# Side-chain requirements of a minibinder against a UspA domain protein

The site considered here, on a UspA domain protein from Chlorobiaceae, posed a problem of mixed chemistry. A helix and its neighbouring loops displayed nonpolar side chains among charged ones, so a binder had to cover the former without stranding the latter away from water or a partner.

Target sequence: MPNFRNILYISSGNDEHQSPGFRKAVELAREQSSLLSVLLIHPDIPKEHESLKKKFRNYLNHDIESSMSAVMKDMGIEENSIHTSILVLEANQIPPAITIIRHVLKKDHDLVVKDAEPVEGGRGFKGMDMTLLRKCPCPVLLSRNAPDTAATSRYTVAIDPESREKREKDLSLSLLRLADSLAGNKGAEIDIVSCWEYELEKIMQYKAWISISQKEIDNSVEEYRKTHLSELEKLILEAAISTRYHIHHMKGRPEDIIPEFTVQRETKLLLMGTVARTGIPGFLIGNTAENILEKTACSLLALKPDGYISPVRPE

Starting minibinder, 68 residues: MIFKLKFNGVLTASQWDFLYSVLEALLDEWEKNGGKSEEIRKQIKSVFSQFFKFRELNLKRKKKEKKK

The two are predicted to dock like this:
């Protein structure tokens, strides 16, 4: 079955023909036989300039149509093979990210694709992009330009195998299966990154009130490491990955390891979950996920677990 | 002709009207050319990006005024 059936691309109105996000959205829609919707939100235009508003919206529709035709031509895709729609909205004094999320809820989009806004230093996400990552209930793909690099493209998937609920396990399986589907279609390879720390190691090392030898500490750490890896391997087996993959089981904090790993491996796409459990209904982006995102320089596909409820209210 | 719109800070009502008028004139010319002039398209995109920039600056000024 296709991973995404109803894709929403968010246009900036700038050179969509050359946009990596737009090209990716078209590519995914072809590969998965998805509906592809394009949404552009333009600044408010006063009622005194109503004739401008109509002309501007007509221009924006035409420009998006032309860009789509150009992208499809470059890719050798027949224009009628993808069902597309274009919607141009006025901001109406509402932050664009809120309008996007409301549209996702109303139209049941299952993927939002957008080009990441440029950031100073090339790391992190800002403004509308971070709001989407925090609050959008469907997967969000934020695209960046990647330099032409190694002969083999690499997709990195970050997995936490320590699941306390079925939906956390289901999120890990979804990440693995999505990485397999996307990488397999491109002849890419998968880097599965899972970071671990043993919290009790720090406690066990306080000598003044704990009578535990260094050897006993080392054995307990190794036992935890083996268990963590075993749970990861069980998830990978259950996901039934068919694409060539590599396991990177790494001691340390994910926010210290994952961003640097993606740079050193020249990761084309990082797939990760973004939600920490808080209270119901108050799911929020987790501190670990935010810290990873602040340091991330590559394209990102972020997922939320089943049952996530956006704090943005539908209209 | 490429418009180089350089305004400092927040636009006045007259400067907004000028920006709207320039955009409408460009759109009219674009339509006269059947939507095929790359030169006019580039000018529209330039004005459009300035439109976003100045709207953002106006929102920041309004936030400061509300804090008074």
């Amino acid at each position: 079955m296709p991973n995404f059936r109803n894709i929403l691309y968010i246009s900036s109105g700038n050179d969509e023909h050359q946009s990596p996000g737009f090209r990716k959205a078209v590519e995914l829609a072809r590969e998965q036989s998805s509906l592809l919707s394009v949404l552009l939100i333009h600044p408010d235009i006063p009622k005194e300039h109503e004739s401008l508003k109509k002309k501007f919206r007509n221009y924006l529709n035409h420009d998006i149509e032309s860009s789509m035709s150009a992208v499809m031509k470059d890719m050798g895709i027949e224009e009628n093979s993808i069902h597309t729609s274009i919607l141009v909205l006025e901001a109406n004094q509402i932050p664009p990210a809120i309008t996007i999320i409301r549209h996702v809820l109303k139209k049941d989009h299952d993927l939002v694709v957008k080009d990441a806004e440029p950031v100073e230093g090339g790391r992190g996400f800002k403004g509308m992009d971070m709001t989407l990552l925090r609050k959008c209930p469907c997967p969000v793909l934020l695209s960046r330009n990647a330099p032409d690099t190694a002969a083999t493209s690499r997709y990195t998937v970050a997995i936490d195998p320590e699941s306390r609920e079925k939906r956390e396990k289901d999120l890990s399986l979804s990440l693995l299966r999505l990485a397999d589907s996307l990488a397999g279609n491109k002849g890419a390879e998968i880097d599965i990154v899972s970071c671990w720390e043993y919290e009790l190691e720090k406690i066990m090392q306080y000598k003044a009130w704990i009578s535990i030898s260094q050897k006993e500490i080392d054995n307990s750490v190794e036992e935890y490491r083996k268990t963590h890896l075993s749970e990861l391997e069980k998830l990978i087996l259950e996901a039934a990955i068919s694409t060539r993959y590599h396991i990177h089981h790494m001691k340390g904090r994910p926010e210290d390891i994952i961003p640097e790993f993606t740079v050193q491996r020249e990761t084309k796409l990082l797939l990760m979950g973004t939600v920490a459990r808080t209270g119901i209904p108050g799911f929020l982006i987790g501190n670990t996920a935010e810290n990873i995102l602040e340091k991330t320089a590559c394209s990102l596909l972020a997922l939320k677990p089943d049952g996530y409820i956006s704090p943005v209210r539908p209209e | 002709m490429i418009f180089k719109l350089k305004f400092n800070g927040v636009l006045t009502a007259s400067q907004w009207d000028f920006l709207y008028s320039v955009l409408e004139a460009l759109l009219d010319e674009w339509e006269k050319n059947g939507g095929k002039s790359e030169e006019i398209r580039k000018q529209i995109k330039s004005v459009f990006s300035q439109f976003f920039k100045f709207r953002e600056l106006n929102l920041k000024r309004k936030k400061k005024e509300k804090k008074k």

All structures and outcomes described here were computed, not measured. Each variant was compared with the template, meaning the best design up to that point. Residues belong to the binder unless attributed to the target.

## 1. E24G

E24, in the first helix, hydrogen-bonded to target S51, lay against target L52 and formed a salt bridge with target K55. For this binder, E24G was predicted to hinder binding. Glycine only grazed target L52, and the loss of both polar contacts probably explained the decline.

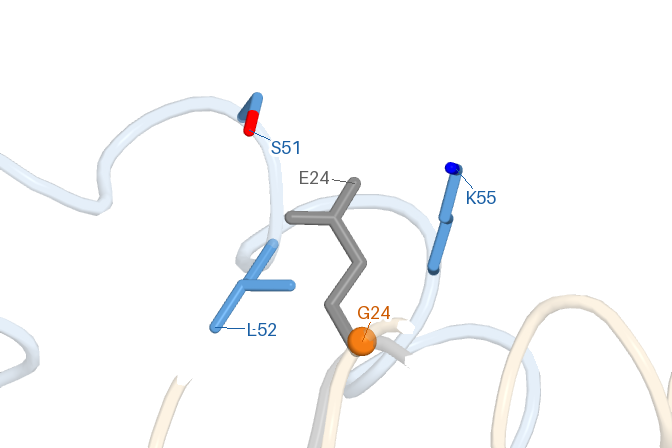
E24G beside target S51, L52 and K55, with the old side chain gray, the new one orange and target residues blue. Throughout, dashed lines are the polar contacts of just the one model drawn; some don't hold up in repeat predictions, and the text doesn't count them.

## 2. Y20T

Y20, in the first helix, rested on target P46, H49 and L52. The Y20T variant was predicted to bind far worse. It could not be placed reliably, perhaps because threonine was too short to cover the surface beneath the ring.

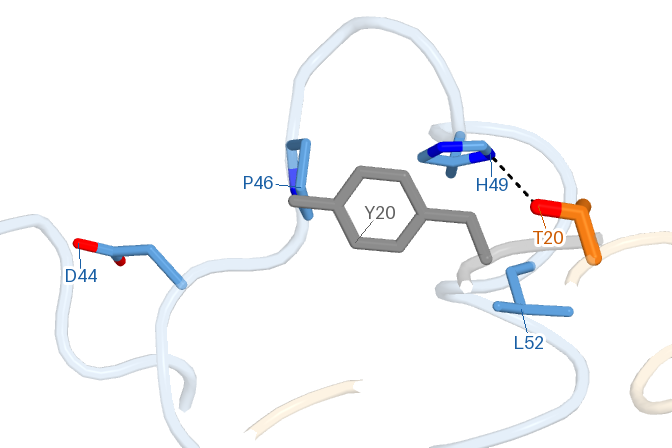
Y20T with target D44, P46, H49 and L52.

## 3. L27M and K45H

L27, in the first helix, lay against target K55, F56 and Y59. K45, in the second, hydrogen-bonded to the backbone of target G13 and paired with target D63. The doubly replaced variant was computed to bind less tightly than the template. M27 kept leucine's partners, while H45 hydrogen-bonded to target Y59 and D63. The lost salt bridge was a plausible cause, although neither replacement was isolated.

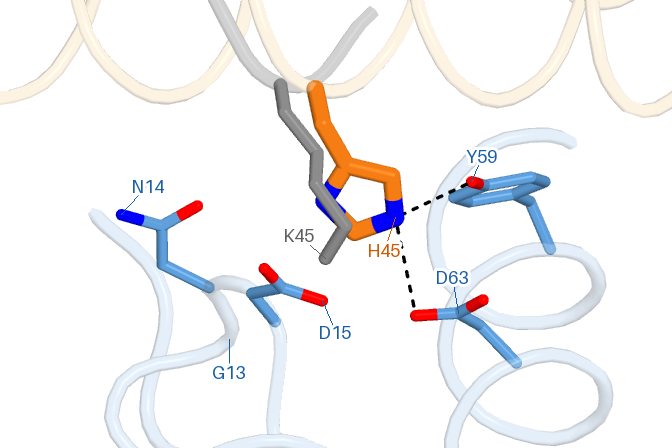
K45H with target G13, Y59 and D63.

## 4. D17Y

D17, in the first helix, hydrogen-bonded to target H49. In terms of predicted binding, D17Y was a step backward. Tyrosine found no lasting contact, suggesting that the small polar side chain had supplied a useful bond.

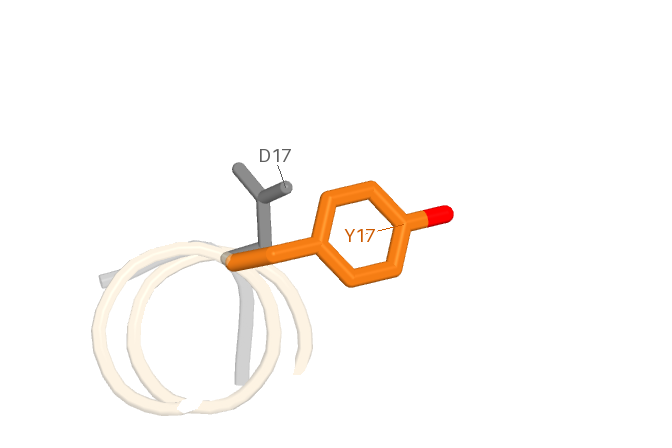
D17Y, with the old binder laid onto the new pose.

## 5. D17N and W30Q

D17 bonded to target H49, while W30, further along the same helix, covered target Y59 and H62. Together, D17N and W30Q were expected to weaken binding. Asparagine preserved the hydrogen bond, whereas glutamine made no stable contact, pointing tentatively to the loss of aromatic packing.

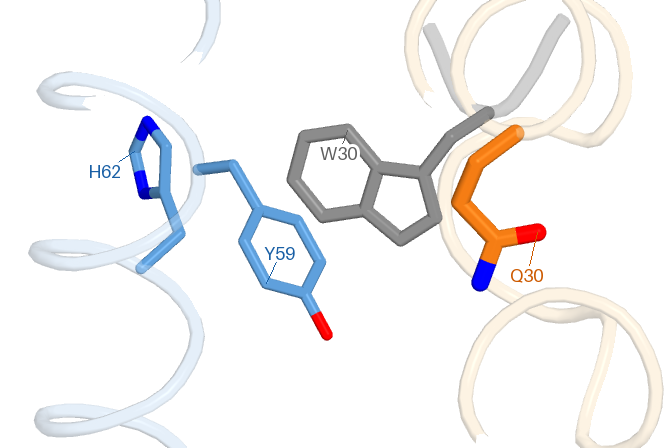
W30Q with target Y59 and H62.

## 6. A13K and F48M

A13, in the first helix, had no persistent partner, and F48, in the second, touched target G13 and F56. With both replaced, predicted binding went up, and the variant became the template. K13 brushed target E48, M48 retained both partners, and F51 and F52 now reached target F56. Flexible methionine may have let those rings settle closer, though the added charge could also have contributed.

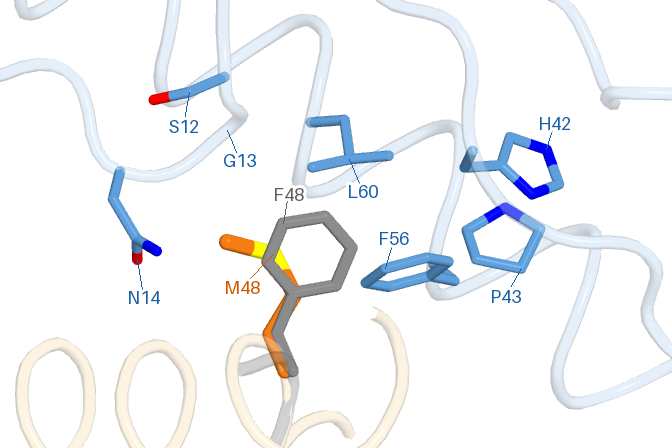
F48M with target G13, H42, P43 and F56.

## 7. E24D

E24D shortened by one carbon the acid that engaged target S51, L52 and K55. The replacement was predicted to hinder binding severely, and no dependable pose emerged. Since the charge was unchanged, glutamate's reach or its greater helix propensity probably mattered.

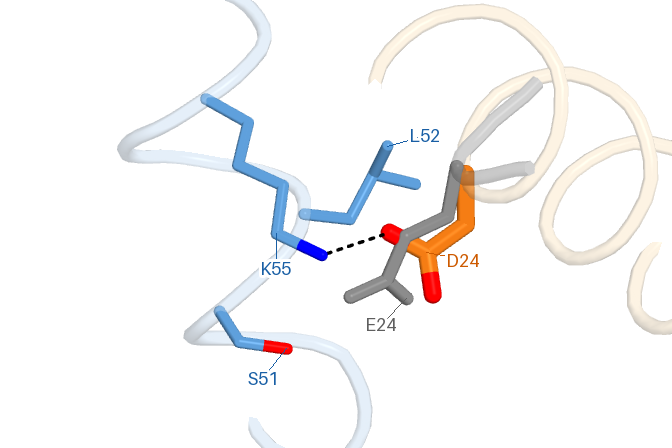
E24D with target S51, L52 and K55.

## 8. L27W and W30L

Between them, L27 and W30 covered target K55, F56, Y59 and H62. The variant carrying L27W and W30L bound far worse in the prediction. Its placement was too uncertain to assign contacts, but crowding at position 27 and reduced coverage at position 30 were both plausible.

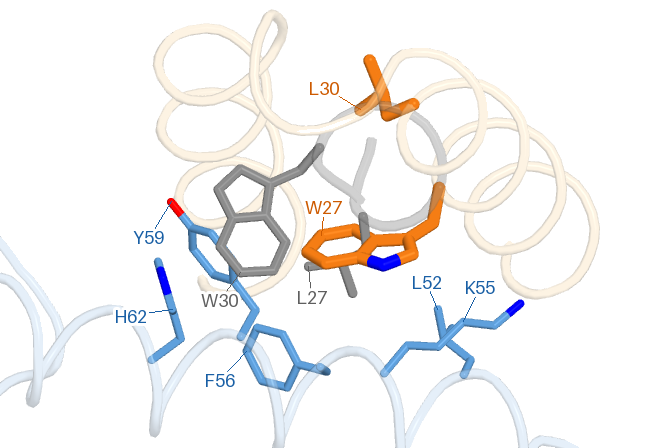
L27W and W30L with target K55, F56, Y59 and H62.

## 9. L27I and D28Y

L27 touched target K55, F56 and Y59, and its neighbour D28 formed a salt bridge with that lysine. With L27I and D28Y, the binder was computed to bind much less tightly. No reliable complex resulted. Tyrosine could not have preserved the charge pair, a possible cause that this variant could not separate from the effect of isoleucine.

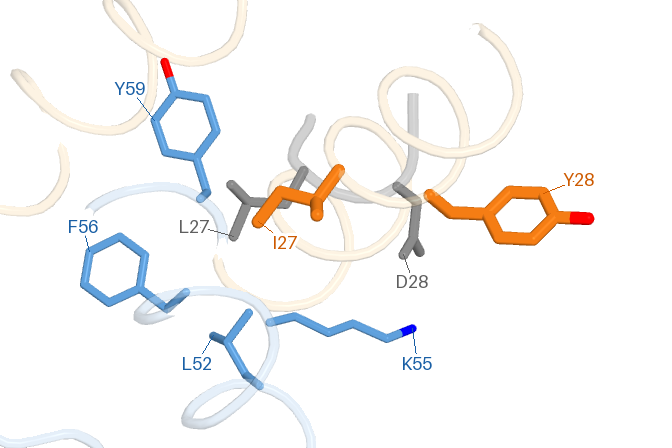
L27I and D28Y with target K55, F56 and Y59.

## 10. Y20F

Y20F removed the hydroxyl from the ring lying on target P46, H49 and L52. In modelled binding, this was an improvement, and it was carried forward. F20 kept the same partners, D17 and E24 gained packing against target H49 and S51 respectively, and R41 moved its salt bridge from target E16 to target D15. The patch apparently suited a nonpolar ring, perhaps because partly burying a hydroxyl carried a cost.

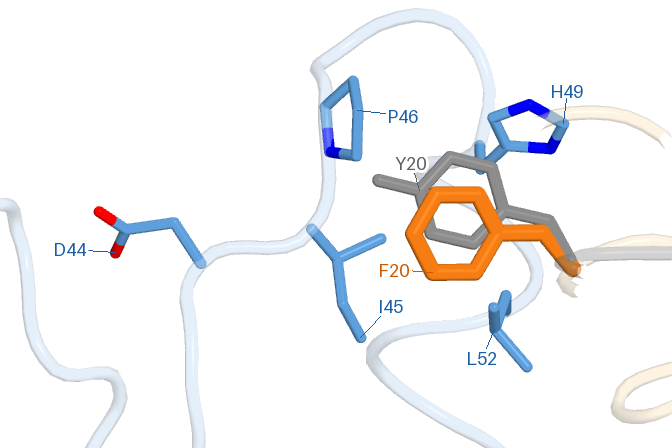
Y20F with target P46, H49 and L52.

## 11. L27F and M48G

L27 met target K55, F56 and Y59, while M48 met target G13 and F56. L27F with M48G was expected to weaken binding greatly. The pose was unresolved. The larger ring may have crowded the target helix, and glycine may have left a cavity or loosened the binder's second helix.

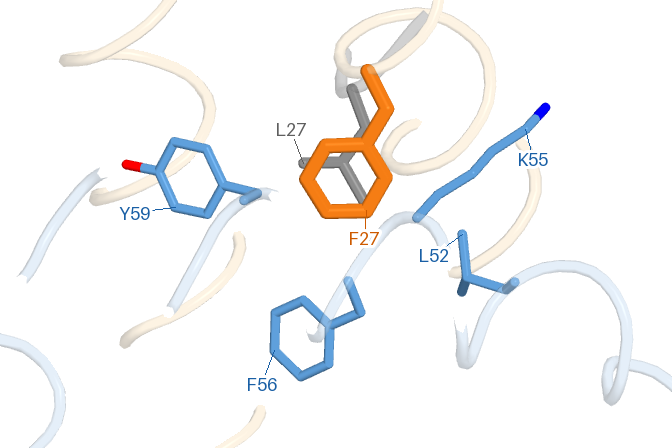
L27F with target L52, K55, F56 and Y59.

## 12. L27R and D28N

L27 and D28 both contacted target K55, the aspartate through a salt bridge. With L27R and D28N, predicted binding fell sharply, and no trustworthy pose remained. Adding a positive charge while removing a negative one probably made this surface a poor match for the lysine.

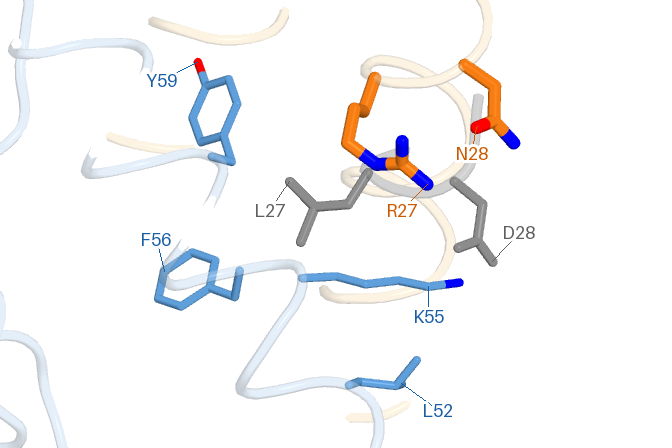
L27R and D28N with target K55, F56 and Y59.

## 13. L27I and E31M

L27 lay on target K55, F56 and Y59, whereas E31, a turn further along, only skimmed the lysine. Together, L27I and E31M were predicted to be binding-neutral, so the template was retained. I27 kept leucine's partners and M31 leaned on target K55. Isoleucine thus seemed tolerated, making D28Y the likelier liability in variant 9.

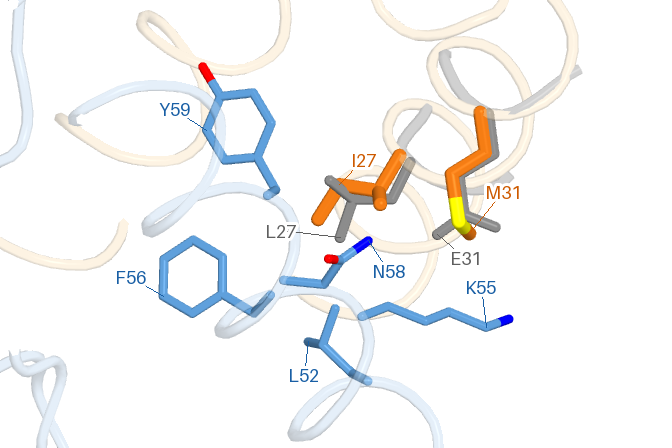
L27I and E31M with target K55, F56, N58 and Y59.

## 14. E24D and F51A

E24 engaged target S51, L52 and K55, and F51, in the second helix, covered target P43, I45 and F56. The variant with E24D and F51A was predicted to bind far worse. D24 kept the salt bridge but lost the hydrogen bond, and A51 made no sustained contact. Because E24D alone had been very damaging on an earlier template, the cost of F51A remained uncertain.

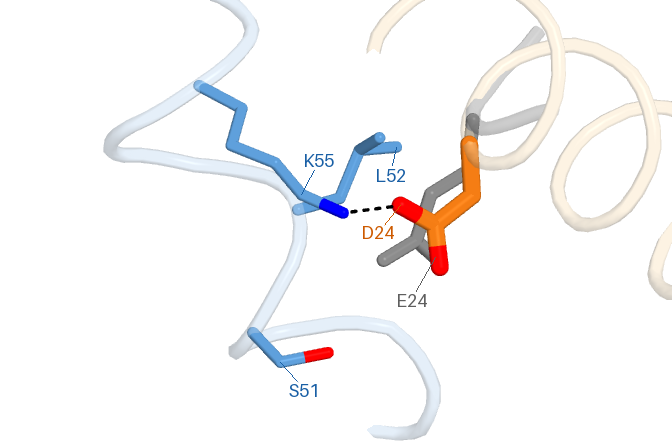
E24D with target S51, L52 and K55.

## 15. K45F and F51E

K45 contacted target G13, N14 and D63, while F51 lay on target P43, I45 and F56. With K45F and F51E, the variant was computed to bind much less tightly than the template. It had no credible pose. A ring among polar groups and a carboxylate against nonpolar ones were both likely mismatches.

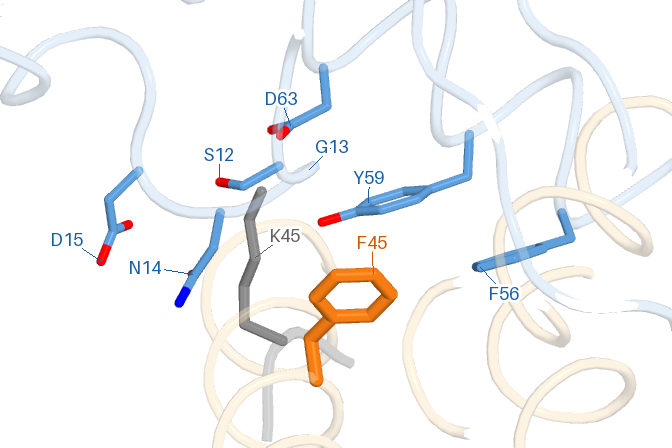
K45F, laid onto the earlier design's pose, with target G13, N14 and D63.

## 16. E24K

E24K reversed the charge of the residue bonded to target S51 and K55. In predicted binding, it was a step backward. K24 touched only target L52, while E31 formed a new salt bridge with target K55. That compensation may have softened the loss, although the contacts did not establish why lysine and glycine cost less than aspartate.

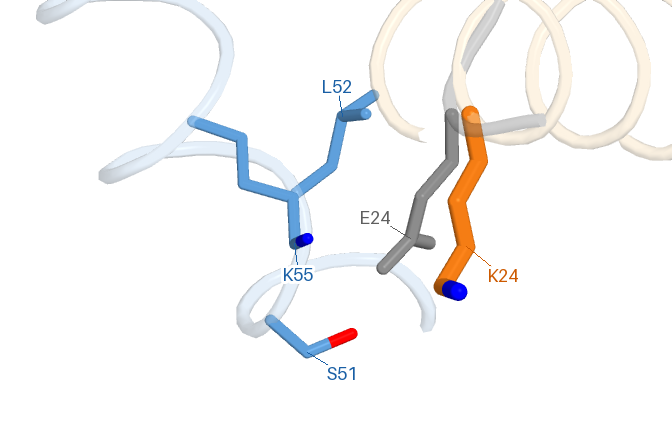
E24K with target S51, L52 and K55.

## 17. L27I and M48T

L27 rested on target K55, F56 and Y59, and M48 on target G13 and F56. L27I with M48T was expected to improve binding, and both were adopted. I27 kept the same partners, while T48 touched only target F56. K45 gained contact with target D15, but K13 and R41 each lost a salt bridge, and K60 approached the like-charged target K126. These contacts did not explain the gain, and neither replacement could be credited alone.

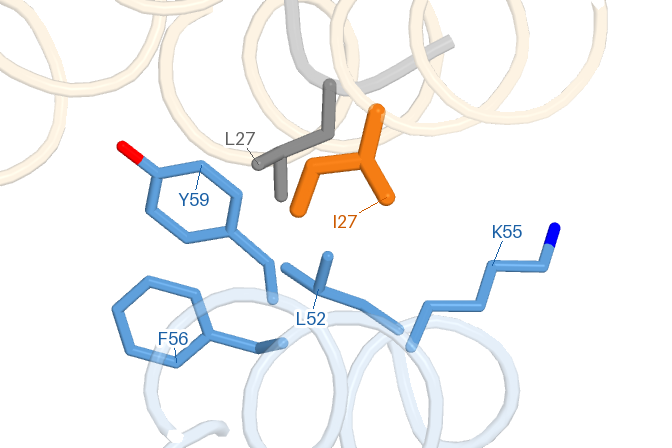
L27I with target L52, K55, F56 and Y59.

## The resulting design and the preferences of the site

Variant 17 was the best design overall. It carried A13K, Y20F, L27I and F48T, had a confidently modelled interface, and was predicted to bind far better than the starting minibinder.

Final sequence: MIFKLKFNGVLTKSQWDFLFSVLEALIDEWEKNGGKSEEIRKQIKSVTSQFFKFRELNLKRKKKEKKK

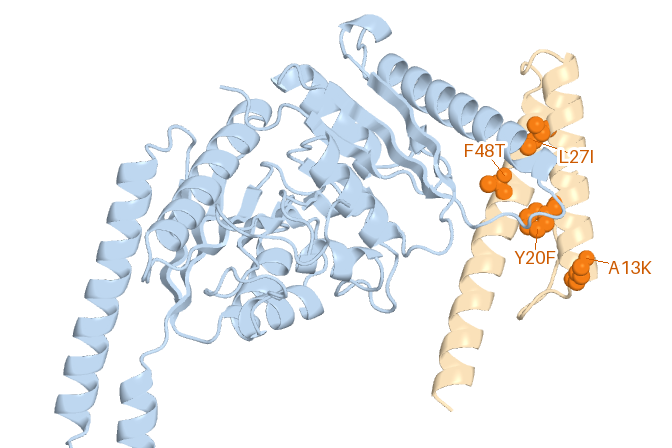
The final complex, with the target pale blue, the binder pale orange and side chains that differ from the start as orange spheres.

The predictions favored a nonpolar stripe along the first helix: phenylalanine at position 20 against target P46, H49 and L52, a medium aliphatic residue at 27, and tryptophan at 30 over target Y59 and H62. On the second helix, the best designs had methionine or threonine at 48, with F51 and F52 covering target P43 and F56. L23 and I44 added packing but were never varied.

Around this core, the predictions favored a small hydrogen-bonding residue at 17 for target H49, glutamate at 24 and aspartate at 28 for target K55, and lysine at 45 for target D63. They argued most directly against removing the ring at 20, shortening E24 or reversing its charge, and placing tyrosine at 17. Aromatic or positive residues at 27, glycine at 48, and the loss of D28, W30, K45 or F51 were also disfavored, though only on the evidence of paired replacements.